Target, a cyclic nucleotide-binding domain (cNMP-BD) protein from unclassified Synechococcus: MLPPSTLPTPVELFADQQDGDLLTYPTGGLVFRVGDPVDAIYALQRGMVELSTEGEPGKLRYSAGEIFSYEDLAGSRLVHSHDATALTPVEVVRLPKARFVELILRHPTIVLALLERQHSRLREQRLEARHYY
Starting binder, a 90-residue minibinder: MSEKEITKQLLELIIKLQKFLNSQAKDEHKKDPKFKKKQAKALPTFAKMFEAVLKKVNKSKGSGFTPKAKKRLKDIIEELKEVIKILKKQ

Predicted structure:
Amino acid sequence: MLPPSTLPTPVELFADQQDGDLLTYPTGGLVFRVGDPVDAIYALQRGMVELSTEGEPGKLRYSAGEIFSYEDLAGSRLVHSHDATALTPVEVVRLPKARFVELILRHPTIVLALLERQHSRLREQRLEARHYY
Amino acid sequence: MSEKEITKQLLELIIKLQKFLNSQAKDEHKKDPKFKKKQAKALPTFAKMFEAVLKKVNKSKGSGFTPKAKKRLKDIIEELKEVIKILKKQ
């Protein structure tokens, strides 16, 4: 029998930080826009968020338990590359980017959540690439 | 190499792959031959980089990389290789 795991979820870790802000958005609300400075990383506590930009045919969606906007930390100009729109009523914990980097270095288990998202995305891409015959 | 350094390298790699995957959602819709060529060129490099990080993780004595995290790294590498294989058949 395994001992009970009490490891906090990524959302709980964000919420436990002094600088973590709980924010809510109604359906249709914008969490951030293309071109906004990347000041924070978001953990989705409730609801669904969609990342989109002009001309993008496939849309990126995140559900409760997931972290988003960290991909915009790549590159020298730290601006959001997508609009983030609430598809439902949304609750997020917003964490300043410097705090996010510090947190992940102390809690590598957050990396697991990011890895699970990337694995899931690649699996979807593999199934799509198979193409129906 | 310290656990923190390995974590930074892994985070950087995760960020780069996620940015690439997000850009692929846009290009994927067009079904452009350039999209497939770009994927076929980039994905092997990502697979090699994840393999290198996994090797460093396996050498690490720190407790931050659980067996589950190591399995997900292996799963990502495996999925990258499968996508590459499919792209080469097309």

All structures and contacts here are computed, and each change in binding is judged by how confident a structure prediction model is in the interface, not by a laboratory measurement.

## Variant 1: asparagine 22 to aspartate

The binder's Asn22, on helix 1, rests against the target's Leu60 and hydrogen-bonds to its Glu71. The mutation swaps a neutral side chain for a negatively charged one of similar size. It is predicted to stabilize the complex, so aspartate 22 is carried forward in a new incumbent. Asp22 still touches Leu60, but gives up the Glu71 bond for a salt bridge with the target's Arg121. Pairing opposite charges probably accounts for the gain.

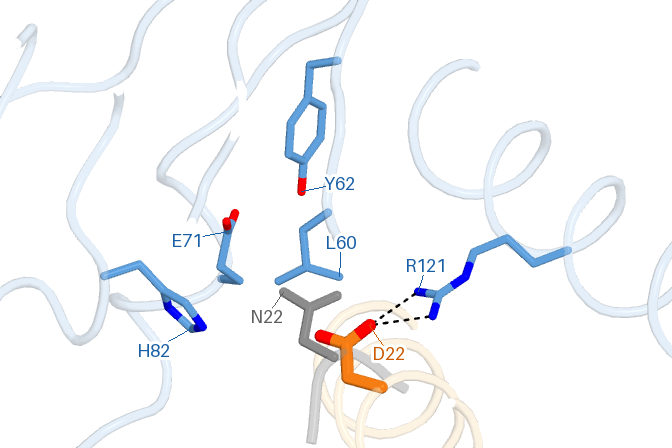
Close-up of asparagine 22 to aspartate, with the old side chain in gray, the new one in orange and target residues Leu60, Glu71 and Arg121 among those in blue. In every panel, a dashed line is a polar contact in that particular model; the description keeps to bonds found in a majority of the models.

## Variant 2: leucine 17 to phenylalanine

Leu17, also on helix 1, packs against the target's Gln118. Phenylalanine is larger and aromatic. The predicted effect on binding is essentially nil, and the incumbent stays. Phe17 does reach further, adding the target's Leu115 and Leu122 to Gln118, while the neighboring binder residue Gln18 loses a hydrogen bond to Gln118. That loss may offset the extra packing, though the contacts don't settle it.

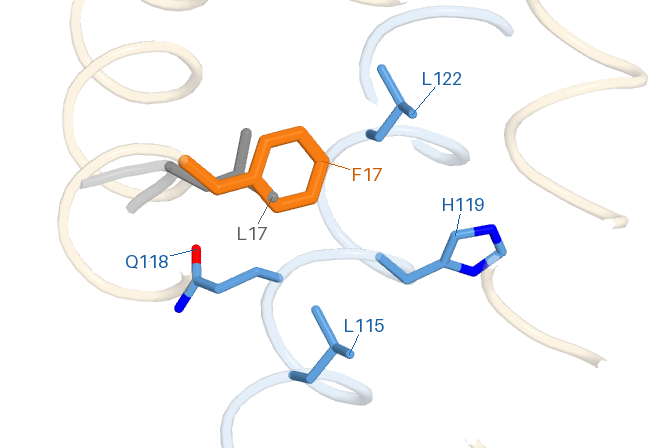
Close-up of leucine 17 to phenylalanine beside target residues Leu115, Gln118, His119 and Leu122.

## Variant 3: leucine 21 to tryptophan, glutamate 79 to glutamine

Two mutations arrive together. Leu21 on helix 1 packs against the target's Arg121 and Leu122, and Glu79 on helix 3 lies against His119. The pair is predicted to destabilize the complex severely, and the incumbent stays. The model no longer places either new side chain reliably, so there are no new contacts to interpret. Tryptophan's bulk may be too much for the space leucine fills, but the loss of charge at 79 could also contribute.

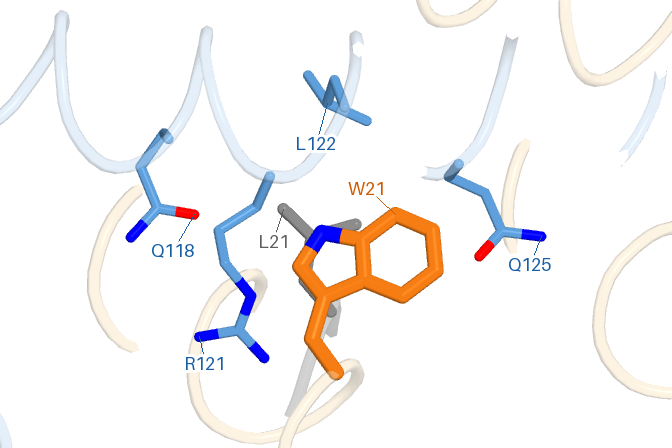
Close-up of leucine 21 to tryptophan, with target residues Gln118, Arg121, Leu122 and Gln125.

## Variant 4: glycine 64 to serine

Gly64 sits in the loop before helix 3 and only grazes the target's Pro108. Serine adds a small polar side chain. It is expected neither to help nor to hurt, and the incumbent is unchanged. Ser64 now packs against Pro108, but the next binder residue, Phe65, loses its own contact with that proline. One contact seems to replace the other.

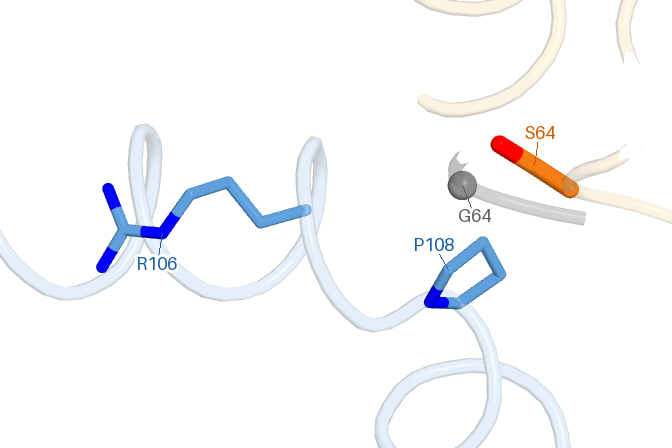
Close-up of glycine 64 to serine near target residues Arg106 and Pro108.

## Variant 5: leucine 21 to phenylalanine, aspartate 22 to tyrosine, arginine 72 to leucine

In the incumbent, Leu21 packs on the target's Arg121 and Leu122, Asp22 holds its salt bridge with Arg121, and Arg72 on helix 3 forms another with Glu116. The triple mutation is expected to hurt binding, and it is dropped. Phe21 keeps leucine's contacts. Tyr22 packs on Leu60, Glu71 and His82 and hydrogen-bonds to Glu71, while Leu72 packs on Leu115, Glu116 and His119. Contacts are plentiful, but both salt bridges are gone, a plausible cause that this combination cannot prove.

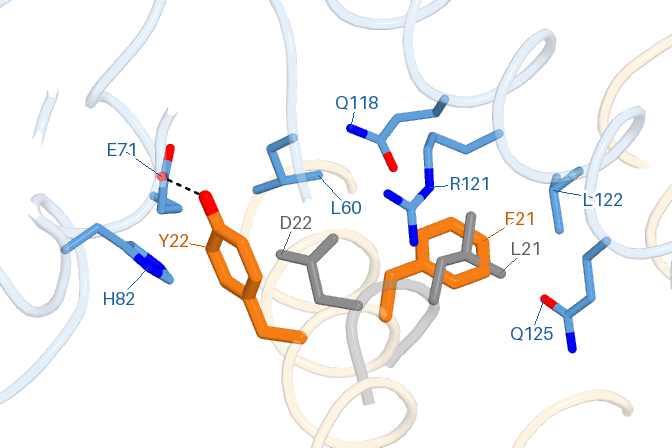
Close-up of leucine 21 to phenylalanine and aspartate 22 to tyrosine, with target residues Leu60, Glu71, His82, Arg121 and Leu122 among those drawn.

## Variant 6: leucine 11 to phenylalanine, glutamine 90 to tryptophan

Leu11 on helix 1 packs on the target's Ile104. Gln90, at the binder's far end, has no lasting contact. Together, the two mutations leave predicted binding about where it was, and the incumbent stays. Phe11 spreads over the target's Tyr70, Leu73, Phe100, Ile104, Val111 and Leu114, whereas Trp90 merely brushes Arg126. A rich set of new contacts brings no net gain here, and the pair cannot show why.

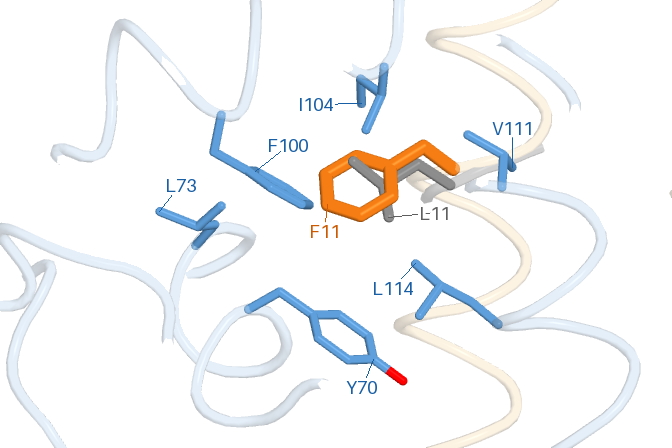
Close-up of leucine 11 to phenylalanine among target residues Tyr70, Leu73, Phe100, Ile104, Val111 and Leu114.

## Variant 7: glycine 64 to alanine

The loop glycine that grazes the target's Pro108 is tested again, this time with a single methyl group. Once more the model sees no real difference, and glycine remains. Ala64 packs against Pro108, as serine did. Neither small side chain improves on glycine, so this extra contact probably matters little.

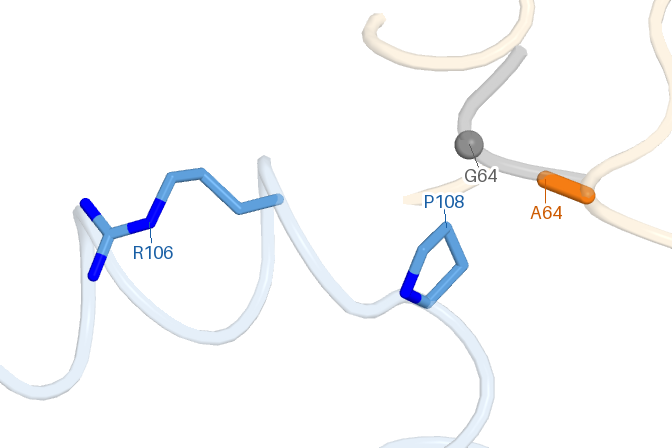
Close-up of glycine 64 to alanine near target residues Arg106 and Pro108.

## Variant 8: leucine 11 to phenylalanine

Here the helix 1 mutation from variant 6 stands alone, with Gln90 left in place. Leu11 again starts with only the target's Ile104. By itself, phenylalanine is predicted to stabilize the complex, and it joins the incumbent. Phe11 makes the same six contacts as before: Tyr70, Leu73, Phe100, Ile104, Val111 and Leu114. A large aromatic side chain likely suits this mostly greasy pocket, and the comparison suggests that tryptophan 90 cancelled the benefit.

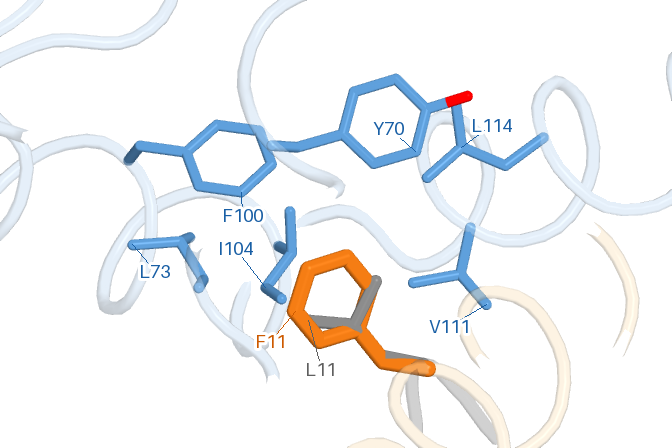
Close-up of leucine 11 to phenylalanine, made alone, with target residues Tyr70, Leu73, Phe100, Ile104, Val111 and Leu114.

## Variant 9: leucine 21 to alanine, glutamate 82 to tyrosine

Leu21 packs on the target's Arg121 and Leu122, and Glu82 on helix 3 lies against Arg126. The two mutations together are predicted to destabilize the complex, so the incumbent holds. Ala21 keeps Leu122 but loses Arg121, though its backbone gains a hydrogen bond to Gln125. Tyr82 has no steady contact. Lost packing at 21 and a lost negative charge near Arg126 could each play a part.

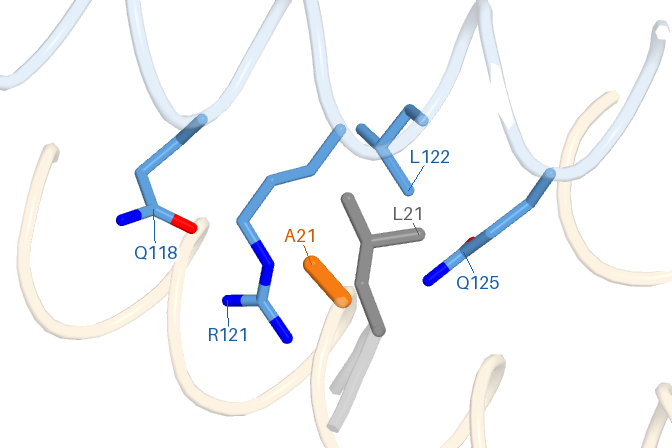
Close-up of leucine 21 to alanine, with target residues Gln118, Arg121, Leu122 and Gln125.

## Variant 10: leucine 21 to valine

Now position 21 changes alone, from leucine, packed on the target's Arg121 and Leu122, to the slightly smaller valine. This is expected to hurt, and leucine stays. Val21 keeps both contacts and adds a backbone hydrogen bond to Gln125. Elsewhere, however, binder residues Gln39, Leu73 and Asp75 lose contacts with Gln125, Leu115 and His119. The shorter side chain may fill the site less well.

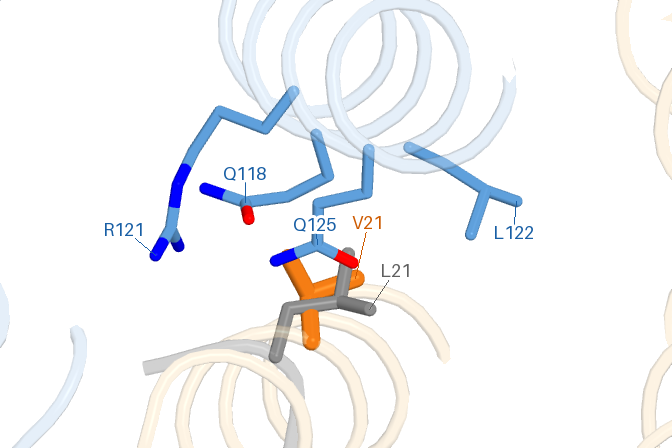
Close-up of leucine 21 to valine, with target residues Gln118, Arg121, Leu122 and Gln125.

## Variant 11: glutamate 28 to isoleucine, glutamate 79 to aspartate

Glu28, near the end of helix 1, has no steady contact. Glu79 on helix 3 touches the target's His119, Leu122, Arg123 and Arg126, with a salt bridge to Arg126. The pair is predicted to stabilize the complex, and both mutations enter the incumbent. Ile28 packs on Gln125, Glu128, Ala129 and Tyr132. Asp79 keeps His119 and moves its salt bridge to Arg123. The new greasy contact at 28 is a likely contributor, but the two effects are not separated.

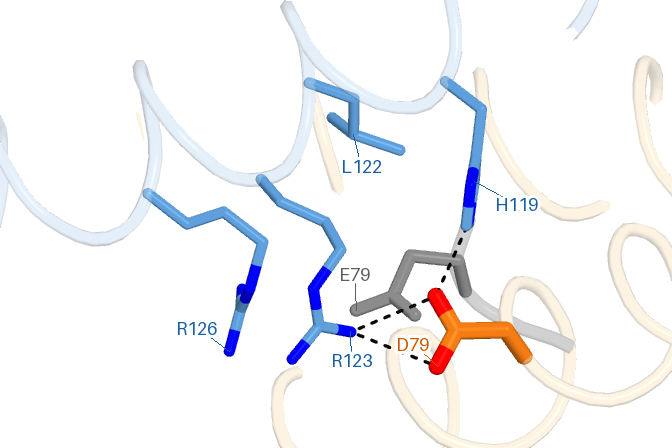
Close-up of glutamate 79 to aspartate, with target residues His119, Leu122, Arg123 and Arg126.

## Variant 12: leucine 21 to valine, in the new incumbent

Valine returns at position 21, where leucine now packs on the target's Gln118, Arg121, Leu122 and Gln125, with a backbone hydrogen bond to Gln125. Again it is predicted to weaken binding, and the incumbent keeps leucine. Val21 retains Arg121, Leu122 and the backbone bond, but no longer packs on Gln118 or Gln125. The smaller side chain probably covers too little surface.

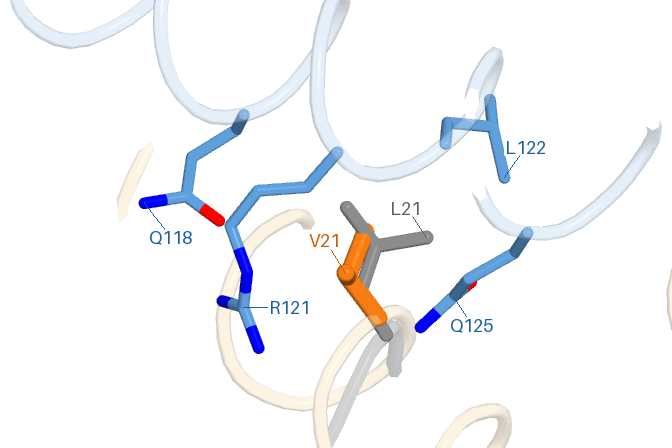
Close-up of leucine 21 to valine in the updated binder, with target residues Gln118, Arg121, Leu122 and Gln125.

## Variant 13: glutamine 24 to isoleucine

Gln24 on helix 1 scarcely meets the target's Gln125. Isoleucine replaces its polar side chain with a greasy one. The mutation is expected to hurt, and it is not kept. Ile24 touches Gln125 just as lightly, so the direct contact explains nothing. The visible losses lie nearby: the backbones of binder residues Asp27 and Asp32 no longer hydrogen-bond to the target's Tyr133.

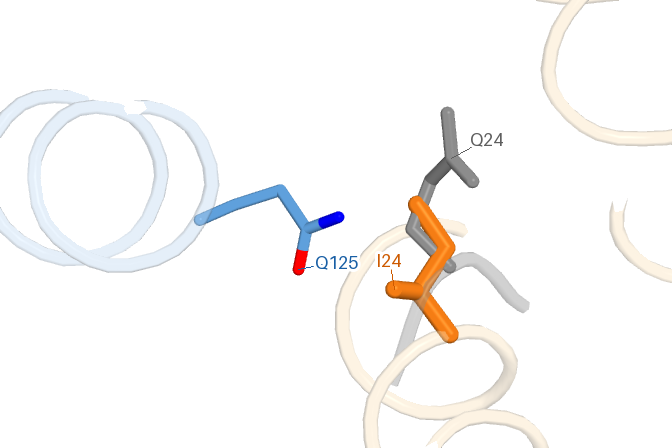
Close-up of glutamine 24 to isoleucine beside target residue Gln125.

## Variant 14: aspartate 32 to tyrosine

Asp32, in the loop after helix 1, uses its backbone to hydrogen-bond to the target's Tyr133. Tyrosine brings a large aromatic side chain. The complex is predicted to be less stable, and aspartate remains. Tyr32 packs on Ala129 and Tyr133, but the backbone bonds from both 32 and 27 disappear. The added packing seemingly doesn't repay those losses.

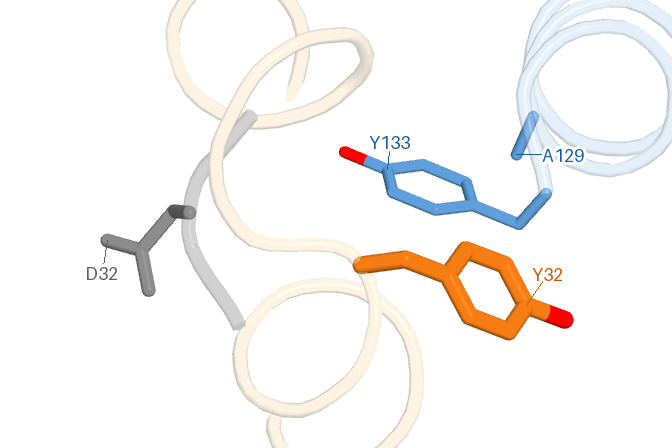
Close-up of aspartate 32 to tyrosine, the old binder laid onto the new pose, with target residues Ala129 and Tyr133.

## Variant 15: isoleucine 15 to leucine, lysine 19 to valine, phenylalanine 65 to tryptophan

On helix 1, Ile15 packs on the target's Ala74 and Lys19 skims Glu71 and Ala74. In the loop, Phe65 packs on Pro108 and Leu112. The triple mutation is expected to help, and all three changes are carried forward. Leu15 now reaches Tyr70 and Leu73 as well as Ala74, Val19 only skims Ala74, and Trp65 keeps Phe65's partners. Leucine's wider greasy contact is the clearest local change, though credit cannot be divided.

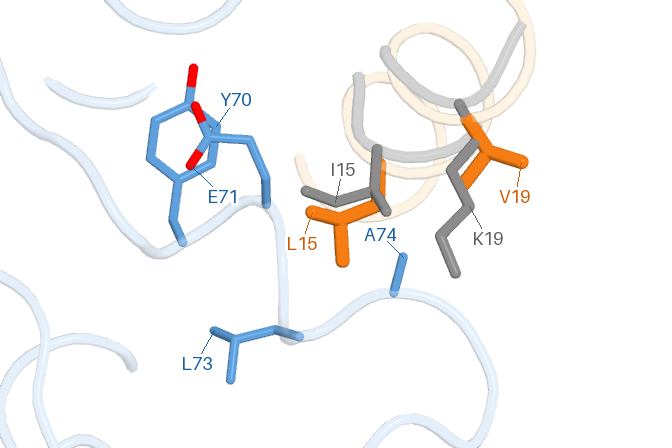
Close-up of isoleucine 15 to leucine and lysine 19 to valine, with target residues Tyr70, Glu71, Leu73 and Ala74.

## Variant 16: leucine 17 to lysine, histidine 29 to asparagine

Leu17 packs on the target's Gln118, and His29, at the end of helix 1, packs on Pro57. Changing both makes no appreciable difference to predicted binding, so the incumbent stays. Lys17 still packs on Gln118. Asn29 touches Gly55 and Pro57 and hydrogen-bonds to the backbone of Gly55. Elsewhere, Asp79 loses its hydrogen bond to His119, so gains and losses may balance.

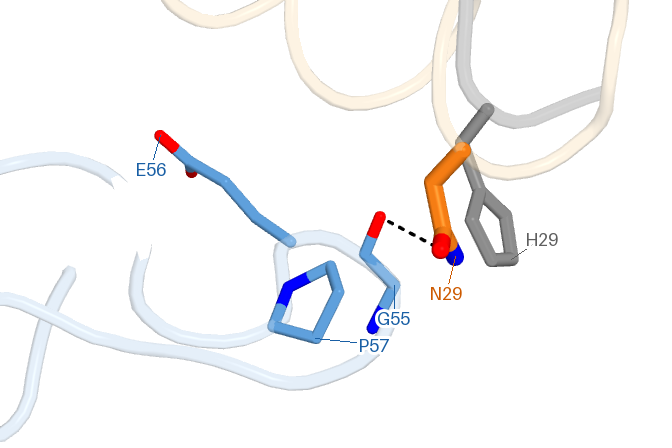
Close-up of histidine 29 to asparagine near target residues Gly55, Glu56 and Pro57.

## Variant 17: lysine 4 to glutamate, leucine 21 to aspartate, leucine 73 to valine

Lys4, early in helix 1, packs on the target's Leu105. Leu21 holds its four-residue patch, and Leu73 on helix 3 lightly touches Leu112 and Leu115. The combination is predicted to destabilize the complex by a wide margin, and it is rejected. Glu4 still packs on Leu105 and Val73 on Leu115, but Asp21 loses Arg121 and Leu122. Putting a charged side chain where a greasy one packed is a likely factor, not an isolated one.

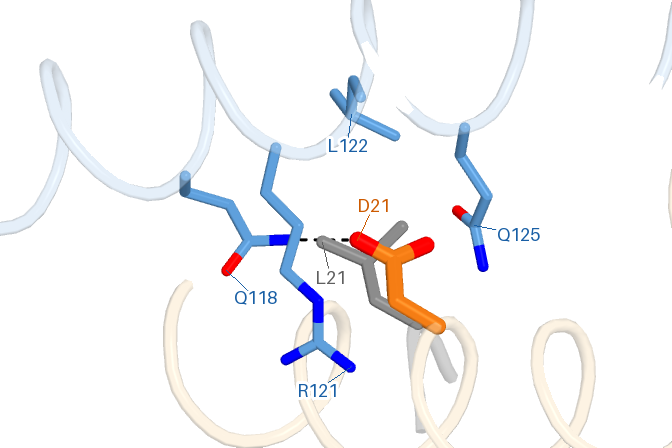
Close-up of leucine 21 to aspartate, with target residues Gln118, Arg121, Leu122 and Gln125.

## Variant 18: leucine 80 to methionine

Leu80 on helix 3 makes only light contact with the target's His119 and Leu122. Methionine is also greasy, but more flexible. Predicted binding is practically unchanged, and leucine stays. Met80 still brushes His119 but loses Leu122. Such slight contact at the outset may explain the indifference.

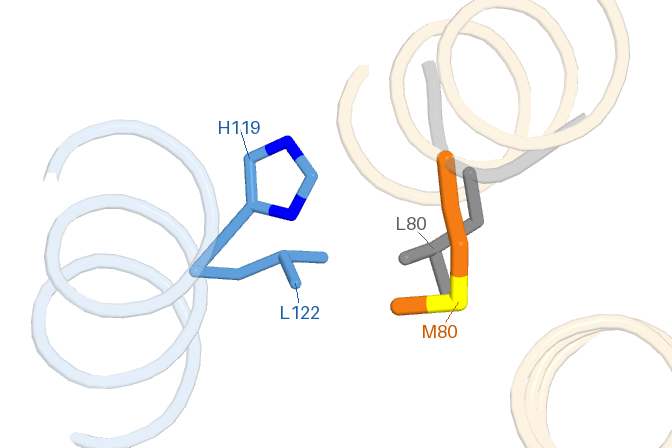
Close-up of leucine 80 to methionine, with target residues His119 and Leu122.

## What this target wants from a binder

The best design overall is the incumbent left by variant 15. It carries phenylalanine 11, leucine 15, valine 19, aspartate 22, isoleucine 28, tryptophan 65 and aspartate 79, and is predicted to bind far better than the starting binder.

Final binder: MSEKEITKQLFELILKLQVFLDSQAKDIHKKDPKFKKKQAKALPTFAKMFEAVLKKVNKSKGSGWTPKAKKRLKDIIEDLKEVIKILKKQ

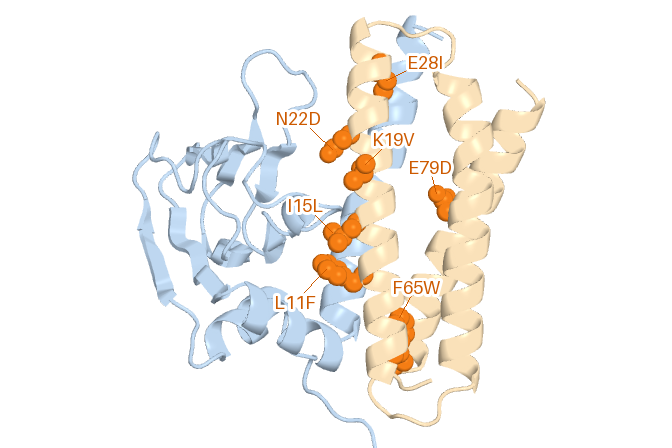
The whole final complex, with the target in pale blue, the binder in pale orange and the side chains that differ from the start as orange spheres.

The predictions favor a helix 1 with a greasy face. Position 11 wants a large aromatic side chain among the target's Tyr70, Leu73, Phe100, Ile104 and Leu114. Position 21 wants leucine: valine alone loses twice, and alanine, phenylalanine, tryptophan and aspartate all fare worse in combinations. Leucine 15 and isoleucine 28 also appear to suit greasy contacts, though each arrived with other mutations.

Around that face, charges should match. Aspartate 22 pairs with the target's Arg121, a gain seen in isolation. Arginine 72 pairs with Glu116 and aspartate 79 with Arg123, but their separate worth is untested. Glutamine 24 and aspartate 32 are best left alone, perhaps because changing either coincides with lost backbone bonds to Tyr133.

Positions 17, 64 and 80 tolerate the changes tried without improving. The predictions advise against shrinking or charging position 21, and against assuming that more contacts mean better binding: tyrosine 32 gained packing and still lost ground.